# Side-chain substitutions in a minibinder against a PRC-barrel domain-containing protein

Target, a PRC-barrel domain-containing protein: MLIPGSELINTPVMSLQTGAELATTHTAVINPHKLTVEAYVLSGPTLDSEVSLLRTLDIREIGAIGMIIDSSDEFITPGDVIKLDDIYALHFTLENKLVLNEKRHKVGKVIDYTVDVDNFSIEQLNVRRPLLKSFNDDELIIHRSQIIEITDDAIVIKEMEVTPMPTLSQKSFANPFRGTTPQAEGIDVSQDE

Starting binder, a 63-residue helical miniprotein: MSKRERRRRRRERRERLGRINVEELLEIYRELRRERPGADLRELWKEAFAIYRQRLEERERRQ

Predicted structure:
Amino acid sequence: MLIPGSELINTPVMSLQTGAELATTHTAVINPHKLTVEAYVLSGPTLDSEVSLLRTLDIREIGAIGMIIDSSDEFITPGDVIKLDDIYALHFTLENKLVLNEKRHKVGKVIDYTVDVDNFSIEQLNVRRPLLKSFNDDELIIHRSQIIEITDDAIVIKEMEVTPMPTLSQKSFANPFRGTTPQAEGIDVSQDE
Amino acid sequence: MSKRERRRRRRERRERLGRINVEELLEIYRELRRERPGADLRELWKEAFAIYRQRLEERERRQ
Repeated sequence: MLIPGSELINTPVMSLQTGAELATTHTAVINPHKLTVEAYVLSGPTLDSEVSLLRTLDIREIGAIGMIIDSSDEFITPGDVIKLDDIYALHFTLENKLVLNEKRHKVGKVIDYTVDVDNFSIEQLNVRRPLLKSFNDDELIIHRSQIIEITDDAIVIKEMEVTPMPTLSQKSFANPFRGTTPQAEGIDVSQDE
Repeated sequence: MSKRERRRRRRERRERLGRINVEELLEIYRELRRERPGADLRELWKEAFAIYRQRLEERERRQ
């Protein structure tokens, strides 16, 4: 099931042990190398640590009530899991990330994404086009398979332009003289013999 | 408390919680939502949890 990433923020975290709300999600910890959500930074009045994290692998279910976990014992802090610490330290964000095509032309900026809640893979990016006199839709959906590269500064996607205008224009301009006279005559003088 | 001792306690707690059927709890919750579509979701969740725990206690008594 795909859920907008923005809907997974400010989401209650519910305990199976007590039925109580333990915390809410605040910030997604995104691994840009796998394009997955590894954890959520939590907020809540009963959290004792400066930073509390919930790993996505510890989430039992997601439903209308929120995220369901066993208990607050599942919460961790930086230092508890070395691999997560490396990803957390990146402070990678998708919101407002610049999106470029292969030719390095601006496609737009990320405004949201979708998460497959079975594995927390980020499957799609929602991208808003720049307001540069274009009357196209203000939102594009980019599937993860279109992504070539992710850096701190930008996301590069596969070329989506259908037809290069210069190629079509060159055919119009080039053919009137070559296709009719020079090629047929072989103005290459060697063929007049 | 050491990290090893915390992990062991987490495993033991998961084993106890393994008797909780999340699917049954969610179905009770969905049924309450259908019966009272405008009700506060947190109150319905609390009610669903209470119903589920009562059913679990009844099943344990029949053993």

The target site combined nonpolar residues (P12, M14, L16, A64, I65, I68), a loop spanning L16 to G19, and charged residues (E21, R60, E61, D70, D73, E74). All structures were computer models, and binding effects were predicted from their interfaces rather than measured.

Each step was compared with the baseline, the best design up to that point. The starting binder had no reliably modelled position on the target, so its residues had no assignable contacts.

## 1. V22S and F49S

Serine replaced binder V22 in helix 2 and F49 in helix 3. Against the baseline, predicted binding was weaker. No reliable pose emerged. Losing nonpolar surface may have hurt, but the two effects could not be separated.

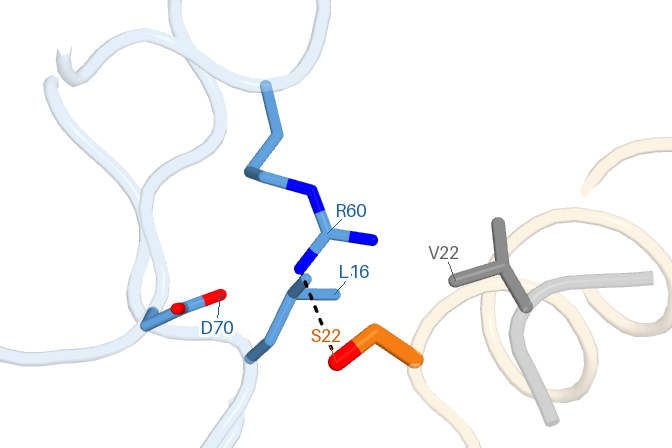
V22S near target L16, R60 and D70, with the old binder laid onto the new pose; close-ups show old side chains gray, new ones orange and target residues blue. These views use one predicted model apiece and draw its polar contacts as dashes; the text follows the consensus of the predictions, so the two can differ.

## 2. K46R

Binder K46, in helix 3, became arginine. For this variant, predicted affinity stayed level. The positive charge was conserved and the pose remained uncertain.

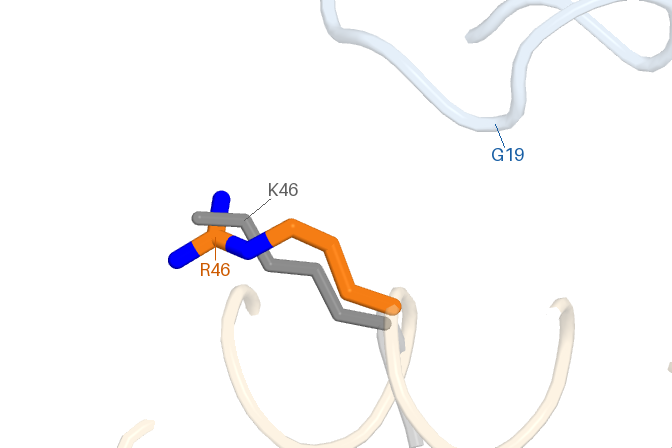
K46R with target G19.

## 3. K3R

The same exchange was made at binder K3, near the start of helix 1. It left the modelled complex about as stable as before, and still poorly defined.

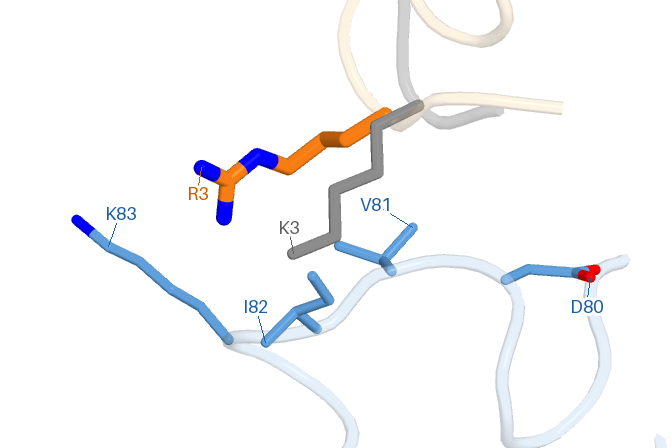
K3R with target D80 to K83, the old binder laid onto the new pose.

## 4. Y29R and R33F

In binder helix 2, an aromatic residue became charged and a charged one aromatic. This binder was predicted to underperform the baseline. Without a settled pose, contacts offered no explanation.

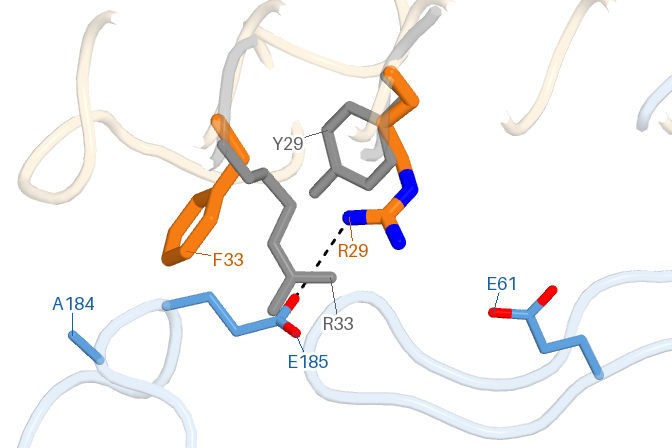
Y29R and R33F with target E61, A184 and E185, the old binder laid onto the new pose.

## 5. R10K

Binder R10, in helix 1, became the shorter but still positive lysine. Computed affinity was neither raised nor lowered, and the binder's placement stayed unresolved.

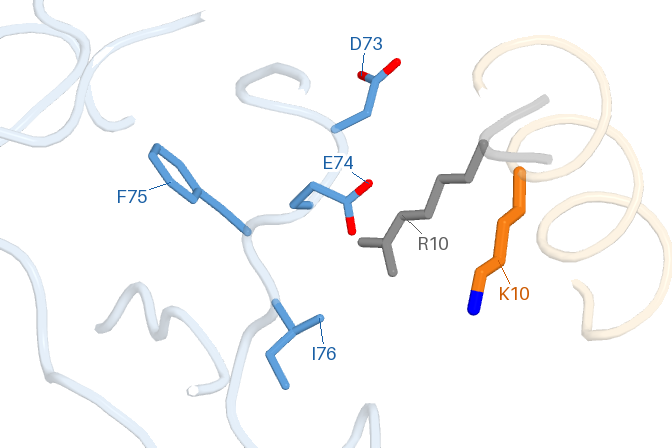
R10K with target D73 to I76.

## 6. R10I

Nonpolar isoleucine then replaced R10. This left predicted binding essentially as it was. Charge there seemed to matter little, at least while the binder lacked a defined pose.

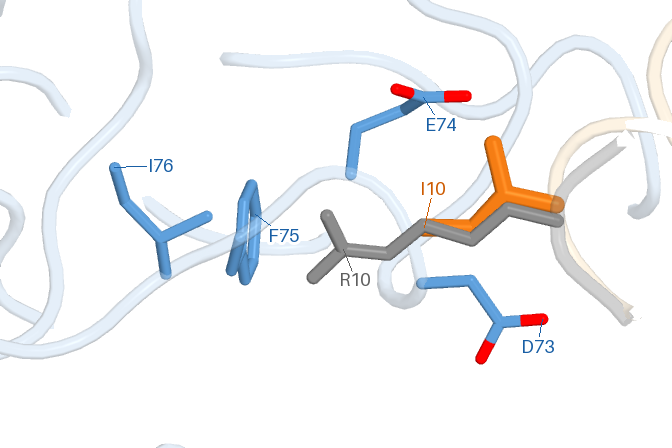
R10I with target D73 to I76.

## 7. L25F and F49Y

Binder L25, in helix 2, was enlarged, and F49 gained a hydroxyl group. Modelled binding was weaker than the baseline's. The pose stayed uncertain, and neither substitution could be blamed individually.

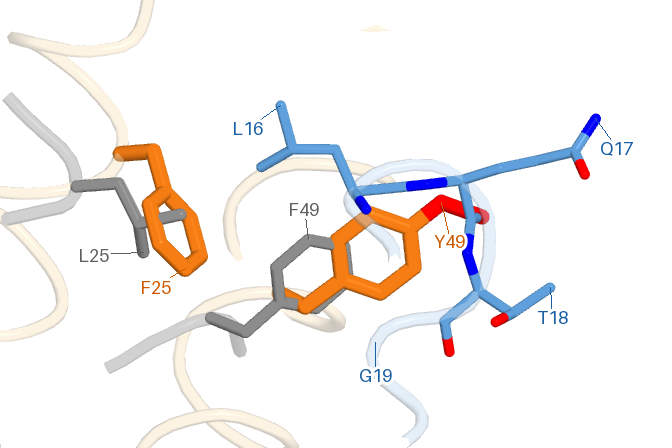
L25F and F49Y with target L16 to G19.

## 8. R14F and F49M

Binder R14, in helix 1, became aromatic, and F49 became a flexible methionine. Predicted affinity fell. No dependable contacts were available to explain why.

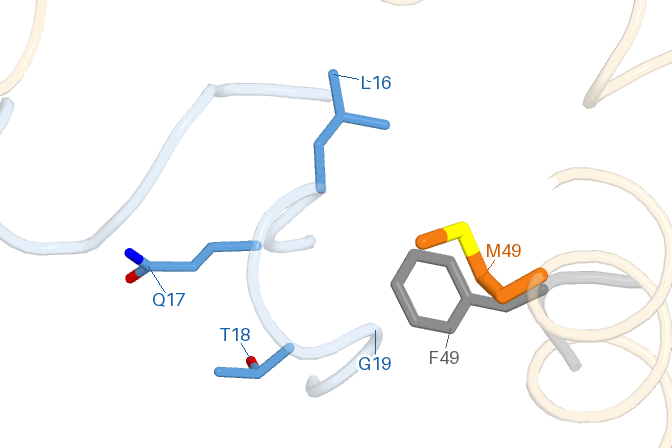
F49M with target L16 to G19.

## 9. F49R

A long, positive side chain replaced the ring of binder F49. The substitution was predicted to destabilize the complex. The binder remained unplaced, so hydrogen-bond donors at this position were apparently not sufficient to anchor it.

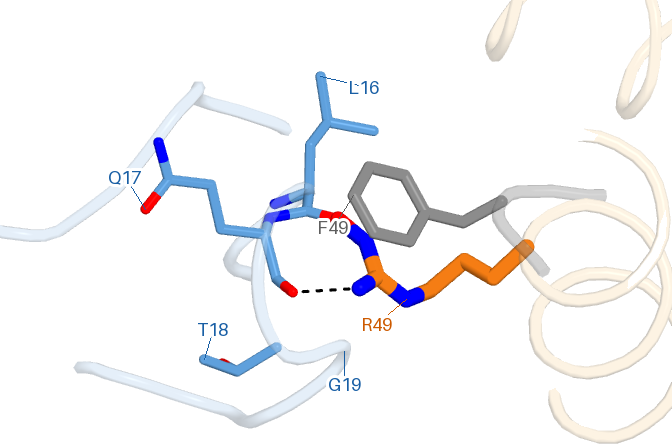
F49R with target L16 to G19, the old binder laid onto the new pose.

## 10. L17I and R33L

Binder L17, in helix 1, became its isomer, and R33 lost its charge. In the predictions, this binder performed like the baseline. Its pose was again unresolved, and the starting design was kept.

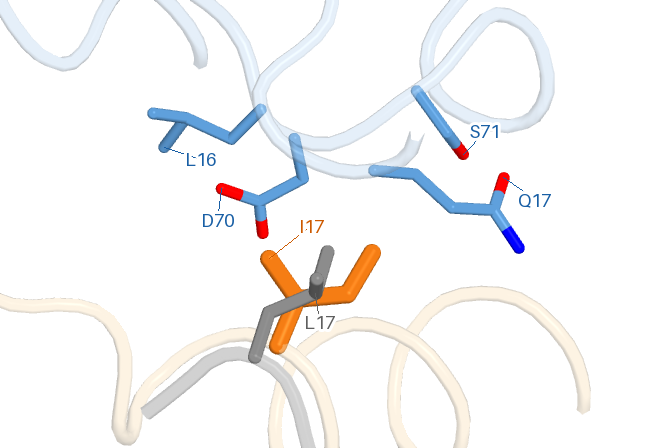
L17I with target L16, Q17, D70 and S71.

## 11. F49H

Binder F49, which had no assignable partner, became histidine, a smaller ring containing nitrogen. Predicted affinity was raised greatly, and the variant became the baseline.

The binder now had a well-defined pose, in which H49 hydrogen-bonded to the backbone of target L16 and lay against G19. Glycine has no side chain, so a flat ring can approach the main chain closely. Histidine probably combined that shape with a suitably placed polar atom. Phenylalanine lacks such an atom, while serine, tyrosine, methionine and arginine differ in reach or shape, although of those four only arginine was tested alone.

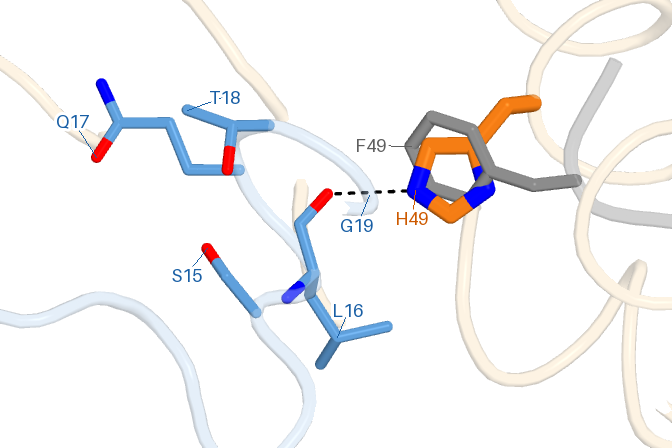
F49H with target S15 to G19.

## 12. L41M

Binder L41, in helix 3, rested against target A64 and I65 and was changed to methionine. This sharply reduced predicted binding, and the defined pose was lost. Branched leucine presumably fitted this nonpolar patch better than a longer, more flexible chain.

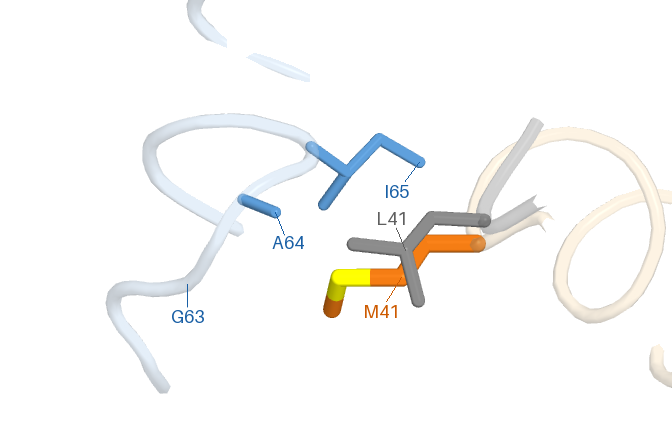
L41M with target G63, A64 and I65.

## 13. R33M and R42F

Two binder arginines were replaced. R33 had formed a salt bridge with target E61, while R42, in helix 3, had paired with E21 and lain along M14 and I65. Against the baseline, predicted binding was far weaker, and the variant could not be placed reliably. Uncharged side chains cannot form salt bridges, a likely cause, though each position's share was unknown.

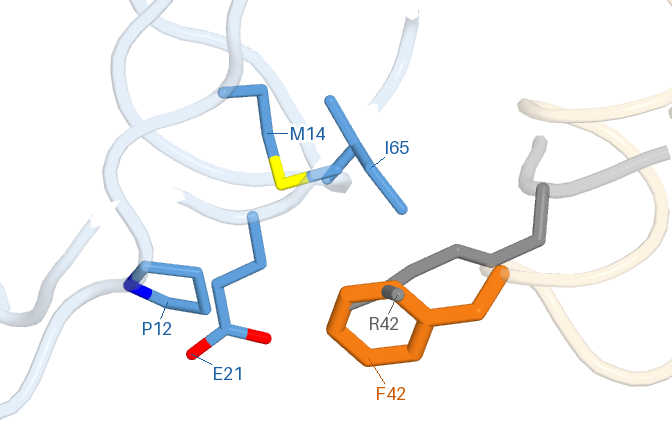
R42F with target P12, M14, E21 and I65.

## 14. L25V and K46R

Binder L25, which touched target L16, was shortened, and K46, which had no persistent partner, became arginine. Predicted affinity rose greatly, and both substitutions joined F49H in the baseline.

V25 still touched L16, and R46 made no lasting contact. The pose shifted, however, and binder H49 gained a hydrogen bond to the backbone of target G19. The smaller valine may have let the binder settle against the loop. K46R had been neutral in step 2, but in a binder without a defined pose, so neither substitution could take sole credit.

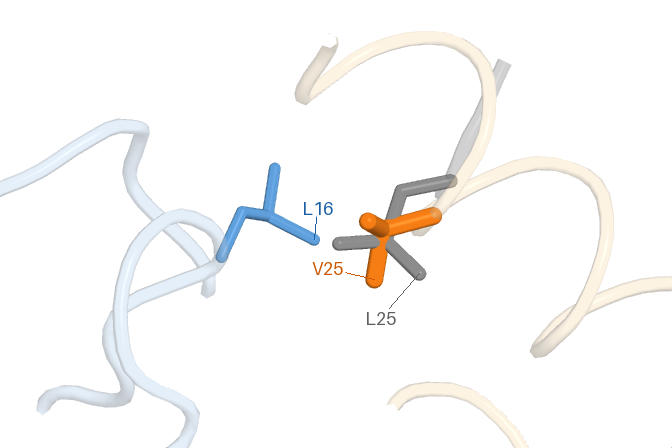
L25V with target L16.

## 15. Y29H

Binder Y29, which covered target I65 and I68, became histidine. The substitution was predicted to destabilize the complex severely, and no reliable pose remained. A smaller, more polar ring was probably a poor cover for isoleucines. Arginine, also poorly matched to nonpolar surface, had been part of the unfavorable pair in step 4.

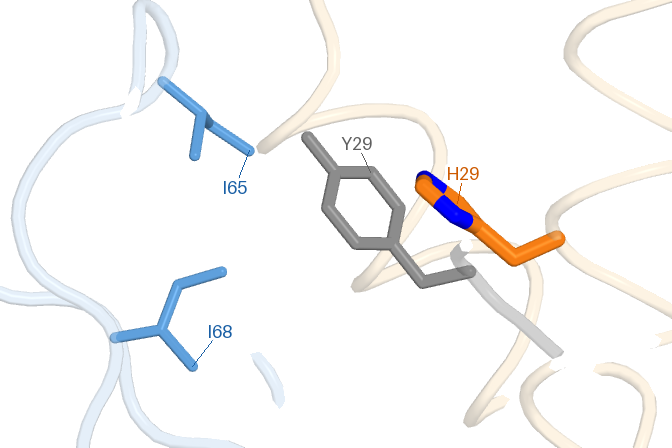
Y29H with target I65 and I68, the variant laid onto the earlier design's pose.

## 16. R19Y

Binder R19, in the loop after helix 1, had no steady partner on the target and became tyrosine. This binder was predicted to perform like the baseline and was not kept. Y19 also made no sustained contact, which probably explained the tolerance.

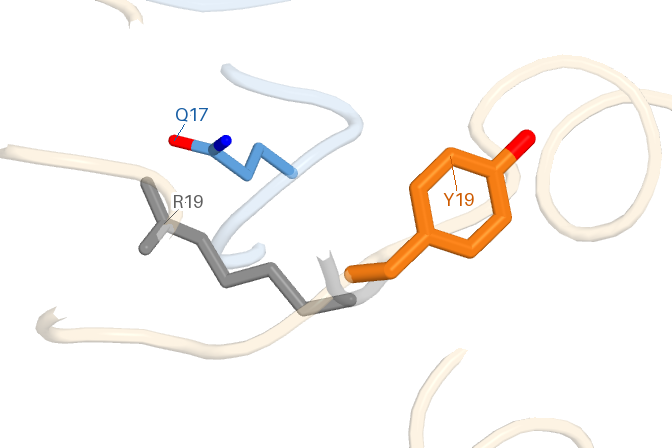
R19Y with target Q17.

## 17. I20M and R42F

Binder I20, in the same loop, touched target Q17, and R42 engaged M14, I65 and E21. With both replaced, computed affinity was lowered, and the baseline stood.

M20 made no lasting contact, and F42 kept only I65. The pose shifted, and binder L41 also lost I65. As in step 13, phenylalanine could not supply the salt bridge to E21, but R42F was never tested alone and I20M may have contributed.

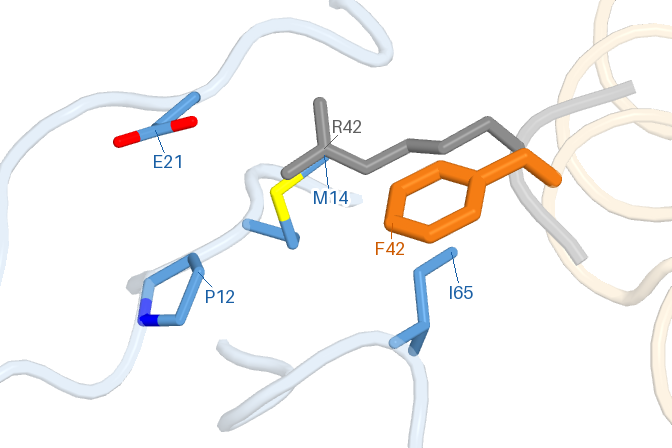
R42F with target P12, M14, E21 and I65.

## Final design and target preferences

The best design, from step 14, carried L25V, K46R and F49H. It had a well-defined modelled interface and was predicted to bind far better than the start.

Final binder: MSKRERRRRRRERRERLGRINVEEVLEIYRELRRERPGADLRELWREAHAIYRQRLEERERRQ

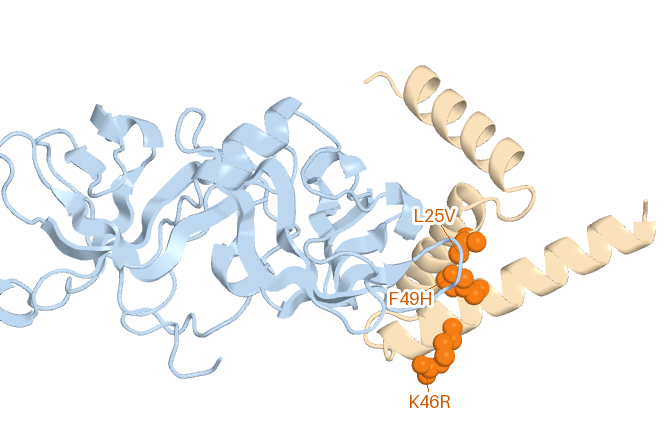
The final complex, with the target pale blue, the binder pale orange and side chains that differ from the start as orange spheres.

The predictions favored a nonpolar center on binder helices 2 and 3. V22, V25 and L26 met target L16, Y29 covered I65 and I68, and L41 fitted A64 and I65. Binder W45, never varied, spanned target M14 to L16, G19, I65 and I68 and hydrogen-bonded to the G19 backbone. Beside it, histidine was the preferred residue at binder position 49, bonding to the backbone of target L16 and G19. Binder L17 and I20 rested on target Q17.

Complementary charges surrounded this center: binder R42 paired with target E21, R30 and R33 with E61, R13 with E74, and E23 with R60. Of these, only R33 and R42 were varied, always alongside another substitution.

Overall, the predictions favored histidine at binder position 49, leucine at 41, a large aromatic ring at 29 and, less certainly, a compact nonpolar residue at 25 and arginines at 33 and 42. They argued against a smaller polar ring over the target's isoleucines, a longer flexible chain at 41, and removal of the arginines facing E21 and E61.